A nanobody against a DUF732 protein

The surface this nanobody covers is made of helices and neighbouring loops, including the very end of the chain, on a DUF732 domain-containing protein from Mycolicibacterium mengxianglii. The structures and binding effects described here may be plausible, but all are computed and none is measured.

Target sequence: MAALLIGGCGGDEQAAADETFISDLSSDDYWRNTDRANAIDAGHAFCDAVIDLNSQGKTGVDAVSRMLGRYGLKSGPVLLKAAKTNYCPDVDLG

Starting nanobody: QVQLVESGGGVVQAGGSLRLSCAASGSSFSVVIMAWYRQAPGNVRRLVAAIRMYDGSTNYEDSVRGRFTISRDNAENTVSLQMNSLKPEDTAIYYCNVDYFNLRDLRVYQSWGQGTQVTVSS

Residues are numbered sequentially along each chain, without an antibody numbering scheme. At the start, the nanobody's CDR1 reaches target Ser65, Leu68, Leu73 and Gly94, and CDR2 lies by target Ser65, Arg66 and Gly69. CDR3 covers a hydrophobic stretch that includes target Val61, Val64, Pro77, Leu80 and Leu93, with Lys81 alongside. Every substitution is in the nanobody, and each variant is compared with the baseline, the best design up to that point.

What does Arg107Glu do in CDR3? Predicted binding is improved. The arginine has no lasting contact with the target, whereas the glutamate forms a salt bridge with target Lys81. Replacing a positive charge near a lysine with a negative one probably helps both by removing repulsion and by adding attraction. Glu107 joins the baseline.

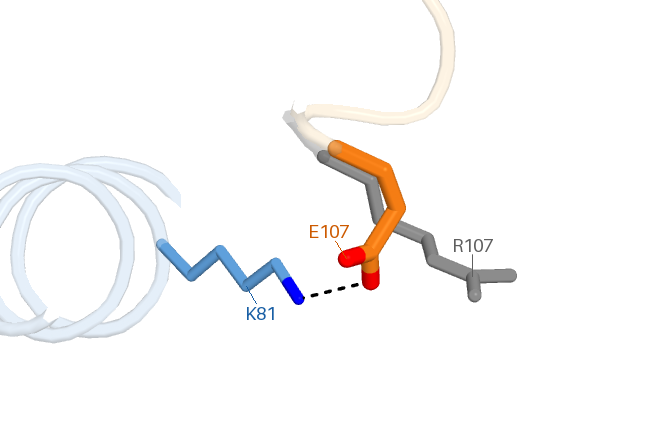
Arg107Glu beside target Lys81, with the old side chain in gray, the new one in orange and the target in blue. Only one of the repeated predictions is pictured each time, with dashes for its possible hydrogen bonds; the description keeps to bonds found in a majority of the models.

How does Val32Tyr/Leu103Phe fare? The pair reduces predicted binding, and the baseline stays. In CDR1, Tyr32 keeps the valine's contact with target Leu73 and adds Leu68. In CDR3, Phe103 meets the same target residues as the leucine: Val61, Val64, Leu93 and Gly94. These contacts do not explain the decline, and this variant cannot show which substitution causes it.

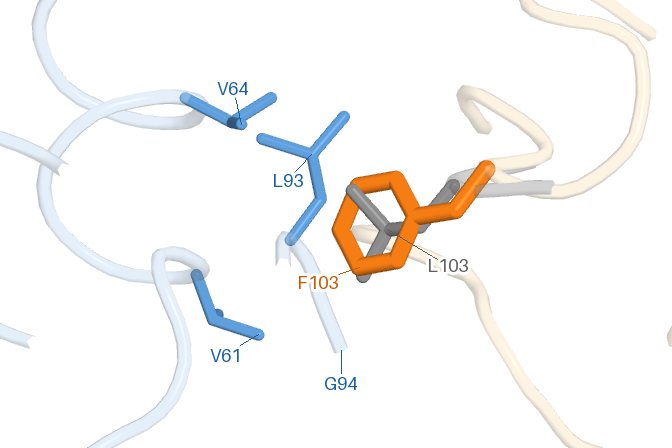
Leu103Phe with target Val61, Val64, Leu93 and Gly94.

What about a smaller side chain there, Leu103Val? Predicted binding is reduced, so the leucine stays. Valine still lies against target Val61, Val64, Leu93 and Gly94, but it is a carbon shorter and branches closer to the backbone. It probably fills this hydrophobic patch less completely, even with the same neighbours.

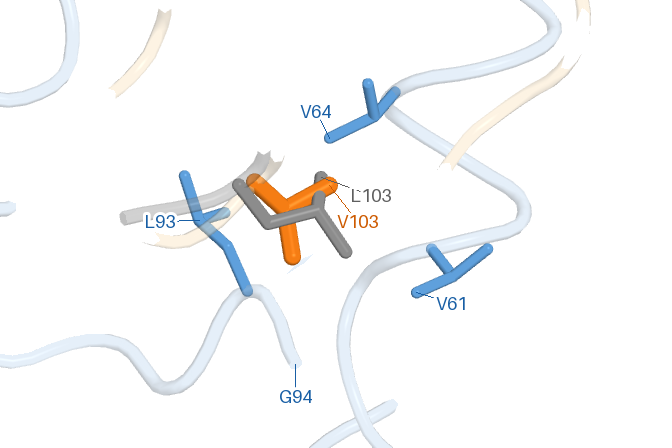
Leu103Val with target Val61, Val64, Leu93 and Gly94.

What follows from Val32Ile/Leu106Tyr? This variant has reduced predicted binding and is set aside. Ile32 still touches target Leu73, and Tyr106, like the leucine, rests on target Leu80 and Lys81. The losses lie elsewhere: nanobody Ser30 gives up its hydrogen bond to target Ser65, Asp99 leaves target Leu73, and Leu103 leaves target Val61. The added bulk may shift the loops, though neither substitution can be singled out.

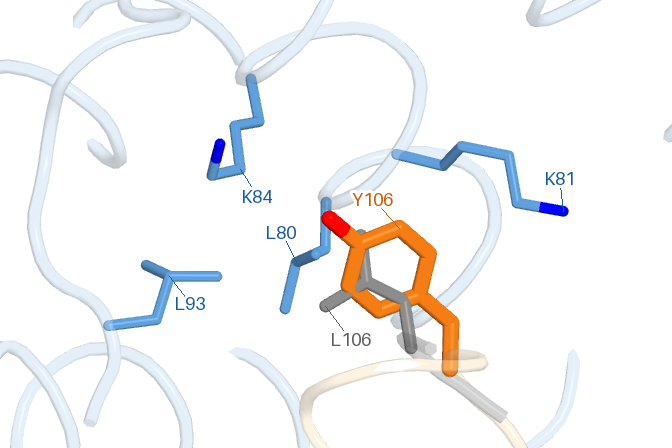
Leu106Tyr with target Leu80, Lys81, Lys84 and Leu93.

And Tyr54Asn/Val108Tyr? Predicted binding is essentially unchanged, and the baseline stands. In CDR2, Tyr54 lies against target Arg66 and Gly69, while the shorter asparagine only grazes Gly69. In CDR3, Tyr108 keeps the valine's contact with target Leu73, hydrogen-bonds to that residue's backbone and reaches target Pro77, while nanobody Asp99 loses touch with Leu73. Gains and losses may cancel, or both substitutions may matter little.

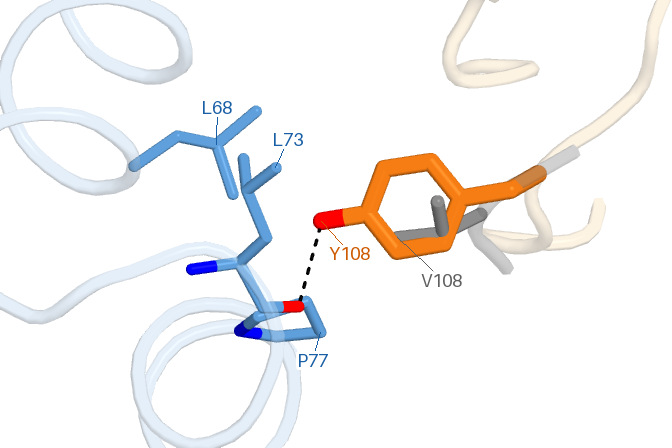
Val108Tyr with target Leu68, Leu73 and Pro77.

What happens with Phe101Trp? Predicted binding is sharply reduced, and the phenylalanine is kept. Phe101 sits among target Val64, Leu68, Pro77 and Leu80. Tryptophan touches all of these and Lys81 too, but nanobody Leu106 loses its contact with target Leu80. The double ring is probably too bulky for this spot, so touching more of the target need not mean fitting it better.

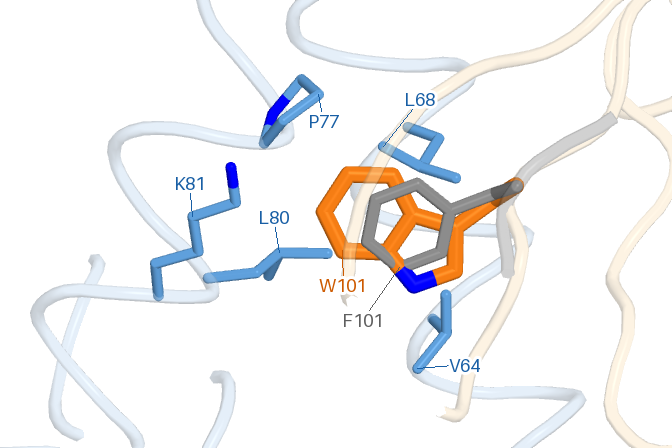
Phe101Trp with target Val64, Leu68, Pro77, Leu80 and Lys81.

How does Tyr54Arg compare? It reduces predicted binding and is not adopted. The tyrosine's packing on target Arg66 and Gly69 gives way to glancing contact with Ser65 and Gly69. Nanobody Glu107 now packs against target Lys81, and Leu106 slips off target Leu80. Since the earlier variant with asparagine here also loses the packing without an overall cost, a likelier cause is the positive charge placed near target Arg66.

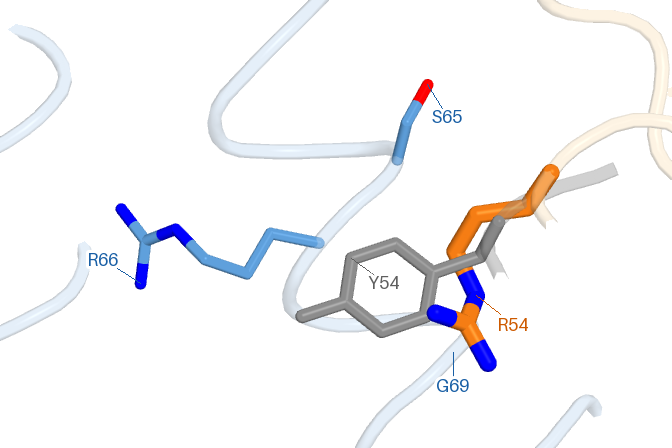
Tyr54Arg with target Ser65, Arg66 and Gly69.

What is the effect of Ser28Asp/Leu103Asn? Predicted binding is greatly reduced, and both are dropped. Asp28 loses the serine's hydrogen bond to the backbone of target Gly94. Asn103 makes its own hydrogen bond to that backbone and still touches target Leu93, but abandons Val61 and Val64. Nanobody Ser30 and Leu106 lose target Ser65 and Leu80 respectively, while Leu106 gains target Lys84 and Val108 gains target Pro77. A polar amide on a hydrophobic patch is a plausible cause, as is an acid near the target's chain end, but the two cannot be separated.

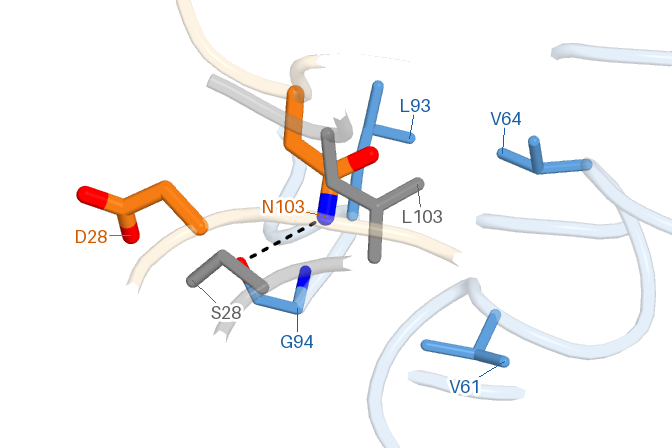
Ser28Asp/Leu103Asn with target Val61, Val64, Leu93 and Gly94.

What does Phe29Ile/Ser30Leu do in CDR1? Together they improve predicted binding. Phe29 only brushes target Val61, and Ile29 has no persistent target contact. Leu30 trades the serine's hydrogen bond to target Ser65 for packing against Val61, Val64 and Ser65, while nanobody Leu106 loses target Leu80. Covering the exposed valines seems the likeliest source of the gain, although neither substitution is tested alone. Both enter the baseline.

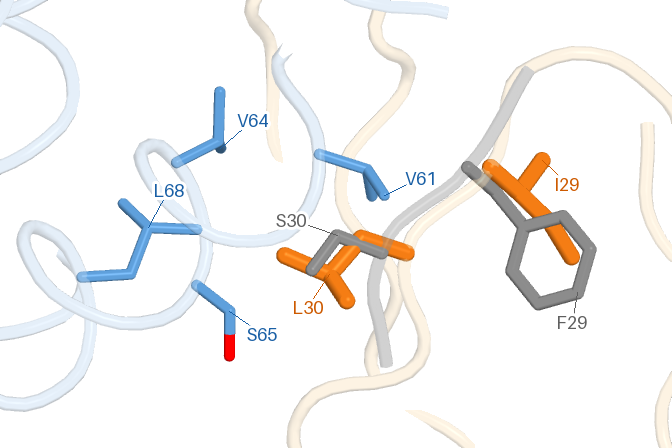
Phe29Ile/Ser30Leu with target Val61, Val64, Ser65 and Leu68.

What does Phe101Tyr change? Predicted binding stays about the same, so Phe101 remains. The tyrosine ring sits among the same target residues, Val64, Leu68, Pro77 and Leu80, and its hydroxyl gains no hydrogen bond to the target. The site seems to accept a six-membered aromatic ring with or without that group.

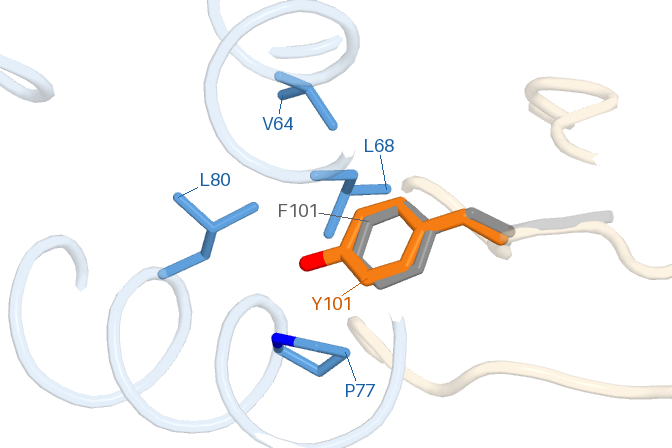
Phe101Tyr with target Val64, Leu68, Pro77 and Leu80.

And Phe101Pro at the same position? Here predicted binding is reduced, and the baseline holds. Proline keeps only target Leu68, leaving Val64, Pro77 and Leu80. Nanobody Val32, Ile33 and Leu106 pick up target Leu68, Leu73 and Leu80 respectively, while Ser28 loses its hydrogen bond to target Gly94. The new contacts apparently cannot replace the aromatic ring, and proline may also constrain the CDR3 backbone.

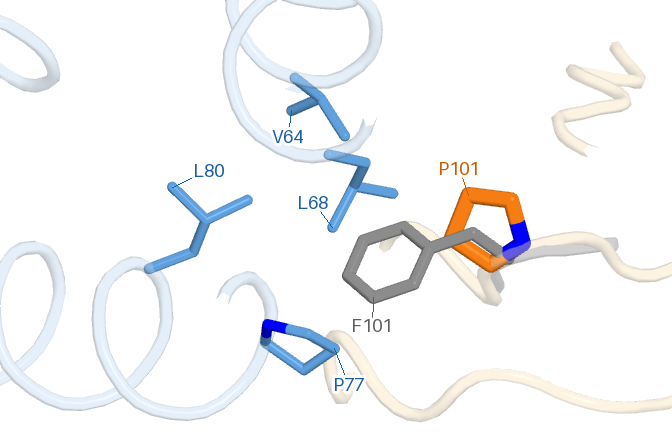
Phe101Pro with target Val64, Leu68, Pro77 and Leu80.

How does Val32Tyr behave alone? Predicted binding is reduced, so the valine stays. Tyrosine touches target Leu73 just as valine does, and nanobody Leu106 regains target Leu80, so the contacts offer no clear cause. The ring may simply be too large here. The result suggests that Tyr32 could account for the earlier decline with Val32Tyr/Leu103Phe.

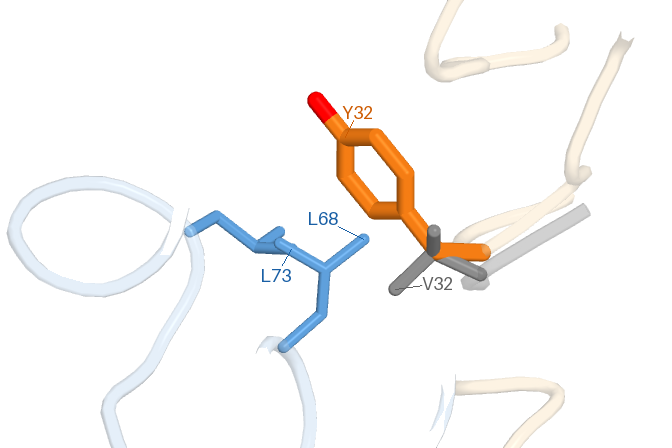
Val32Tyr with target Leu68 and Leu73.

What if the side chain is removed, as in Tyr54Gly? Predicted binding is practically unchanged, and the tyrosine is retained. In this baseline Tyr54 lies against target Ser65, Arg66 and Gly69, whereas glycine makes no sustained contact. That packing therefore appears to contribute little, which supports the idea that arginine's drawback here is its charge.

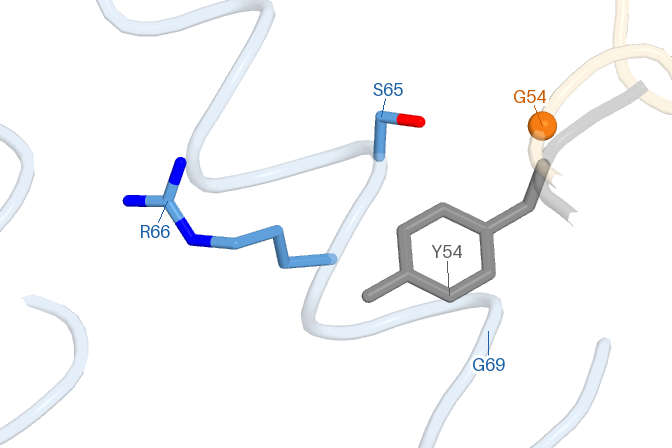
Tyr54Gly with target Ser65, Arg66 and Gly69.

How does Leu103Phe behave alone? It improves predicted binding and joins the baseline. The ring keeps target Val61, Leu93 and Gly94 but leaves Val64. Nanobody Leu106 regains target Leu80, while Ser28 loses its hydrogen bond to target Gly94, Leu30 loses target Val61 and Phe101 loses target Pro77. The contacts alone would not suggest a gain, but a broad ring may cover this patch better than leucine. Tyr32 may have masked that benefit earlier, although the baseline has also changed since then.

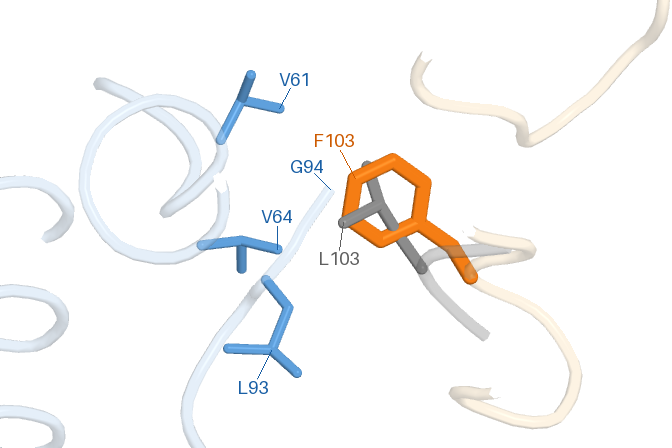
Leu103Phe with target Val61, Val64, Leu93 and Gly94.

What comes of Phe103Thr? Predicted binding is reduced by a wide margin, and Phe103 stays. Threonine still touches target Leu93 and Gly94 and hydrogen-bonds to the Gly94 backbone, but no longer reaches Val61. As in the variant with Asn103, that hydrogen bond seems a poor exchange for a large hydrophobic side chain.

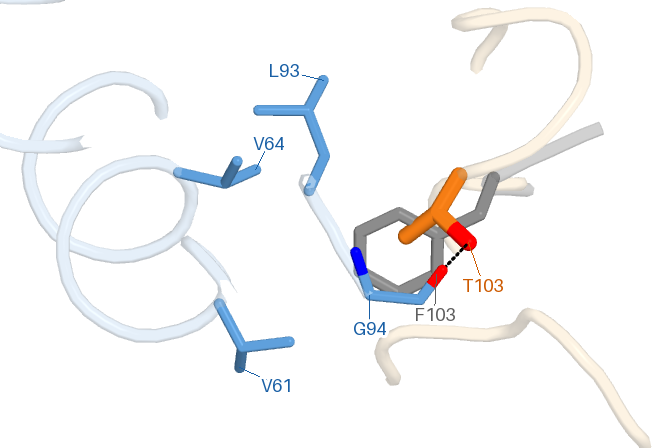
Phe103Thr with target Val61, Val64, Leu93 and Gly94.

What about Tyr54Asp/Glu107Gln? The pair leaves predicted binding roughly unchanged and is not carried forward. Tyr54 here packs on target Ser65 and Arg66 and hydrogen-bonds to Arg66, while aspartate only skims Ser65 and Gly69. Gln107 loses the salt bridge and scarcely meets target Lys81, and nanobody Phe103 gains target Val64. A negative charge near target Arg66 might offset the lost bridge, or much of the benefit of Arg107Glu might come from removing the arginine.

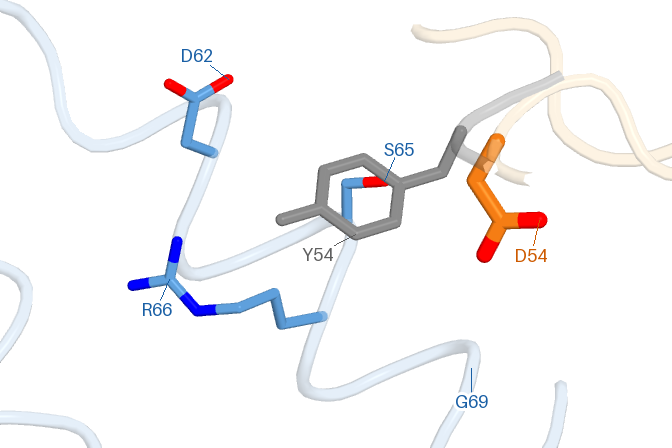
Tyr54Asp with target Asp62, Ser65, Arg66 and Gly69.

How does Val32Ile/Phe103Leu fare? Predicted binding is reduced, and the baseline is kept. Ile32 adds target Leu68 to Leu73, and Leu103 recovers target Val64. Nanobody Ser28 regains its hydrogen bond to target Gly94, Leu30 regains target Val61 and Phe101 regains target Pro77. Despite this fuller set of contacts, undoing the favorable Leu103Phe could be enough to explain the decline, so isoleucine's own effect remains unknown.

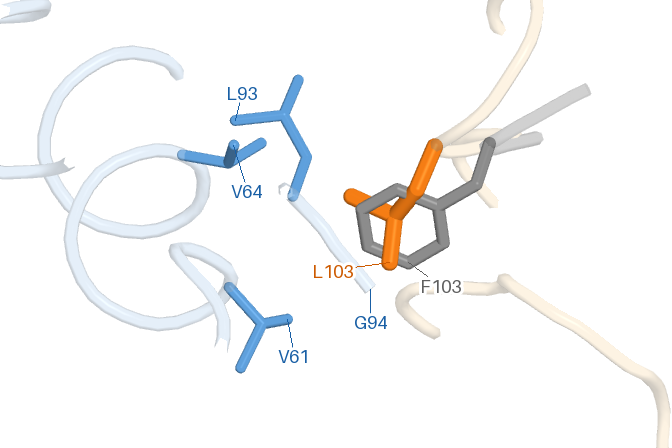
Phe103Leu with target Val61, Val64, Leu93 and Gly94.

What does Val108Leu do? It reduces predicted binding, so Val108 remains. Leucine keeps target Leu73 and reaches Pro77. Nanobody Ile33 gains target Leu73 as Asp99 loses it, and Phe103 gains target Val64. The contacts leave the decline unexplained, and size alone is a doubtful reason, since the variant with the larger Tyr108 holds level.

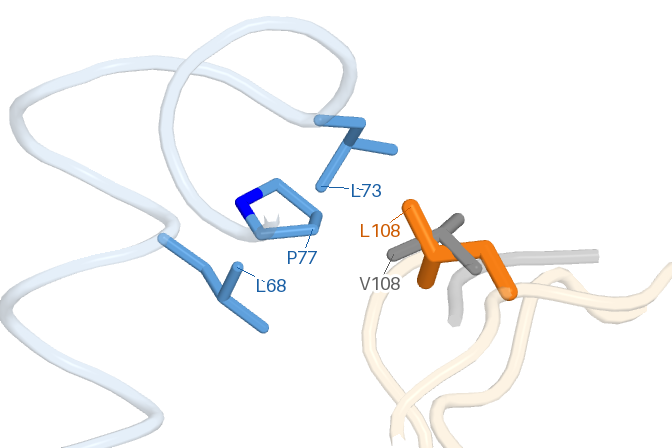
Val108Leu with target Leu68, Leu73 and Pro77.

The best design overall is Phe29Ile/Ser30Leu/Leu103Phe/Arg107Glu. Its predicted binding is greatly improved over the start, and its interface is modelled with confidence.

Final nanobody: QVQLVESGGGVVQAGGSLRLSCAASGSSILVVIMAWYRQAPGNVRRLVAAIRMYDGSTNYEDSVRGRFTISRDNAENTVSLQMNSLKPEDTAIYYCNVDYFNFRDLEVYQSWGQGTQVTVSS

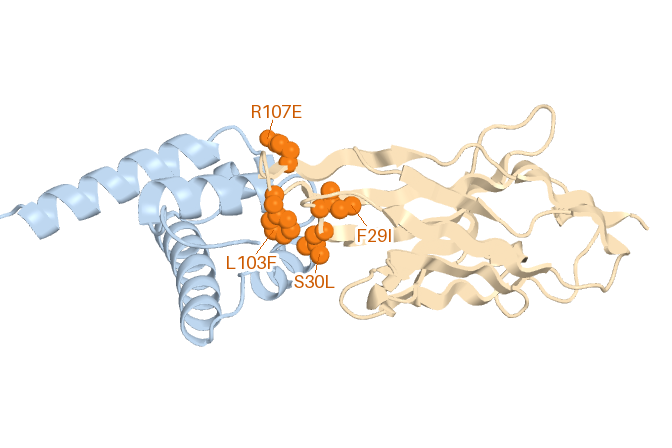
The whole final complex, with the target in pale blue, the nanobody in pale orange and the side chains that differ from the start as orange spheres.

What, then, does this target want from a binder? The predictions favor well-fitted hydrophobic side chains, above all at nanobody positions 101 and 103. Position 101, against target Val64, Leu68 and Leu80, suits phenylalanine or tyrosine, and disfavors proline and especially tryptophan. Position 103, over target Val61, Leu93 and Gly94, does best with phenylalanine, followed by leucine. Small or polar residues are best avoided there, even when they add a hydrogen bond.

Around this core, the predictions favor Leu30, introduced with Ile29, against target Val64 and Ser65. They support keeping valine at nanobody positions 32 and 108 beside target Leu73, avoiding Tyr32 and Leu108. Nanobody Asp99 also touches target Leu73 but is never varied, and Leu106, on target Leu80, Lys81 and Leu93, is changed only in a pair. At the charged edges, glutamate is favored at position 107 near target Lys81, and position 54 near target Arg66 is permissive, but arginine is disfavored at both.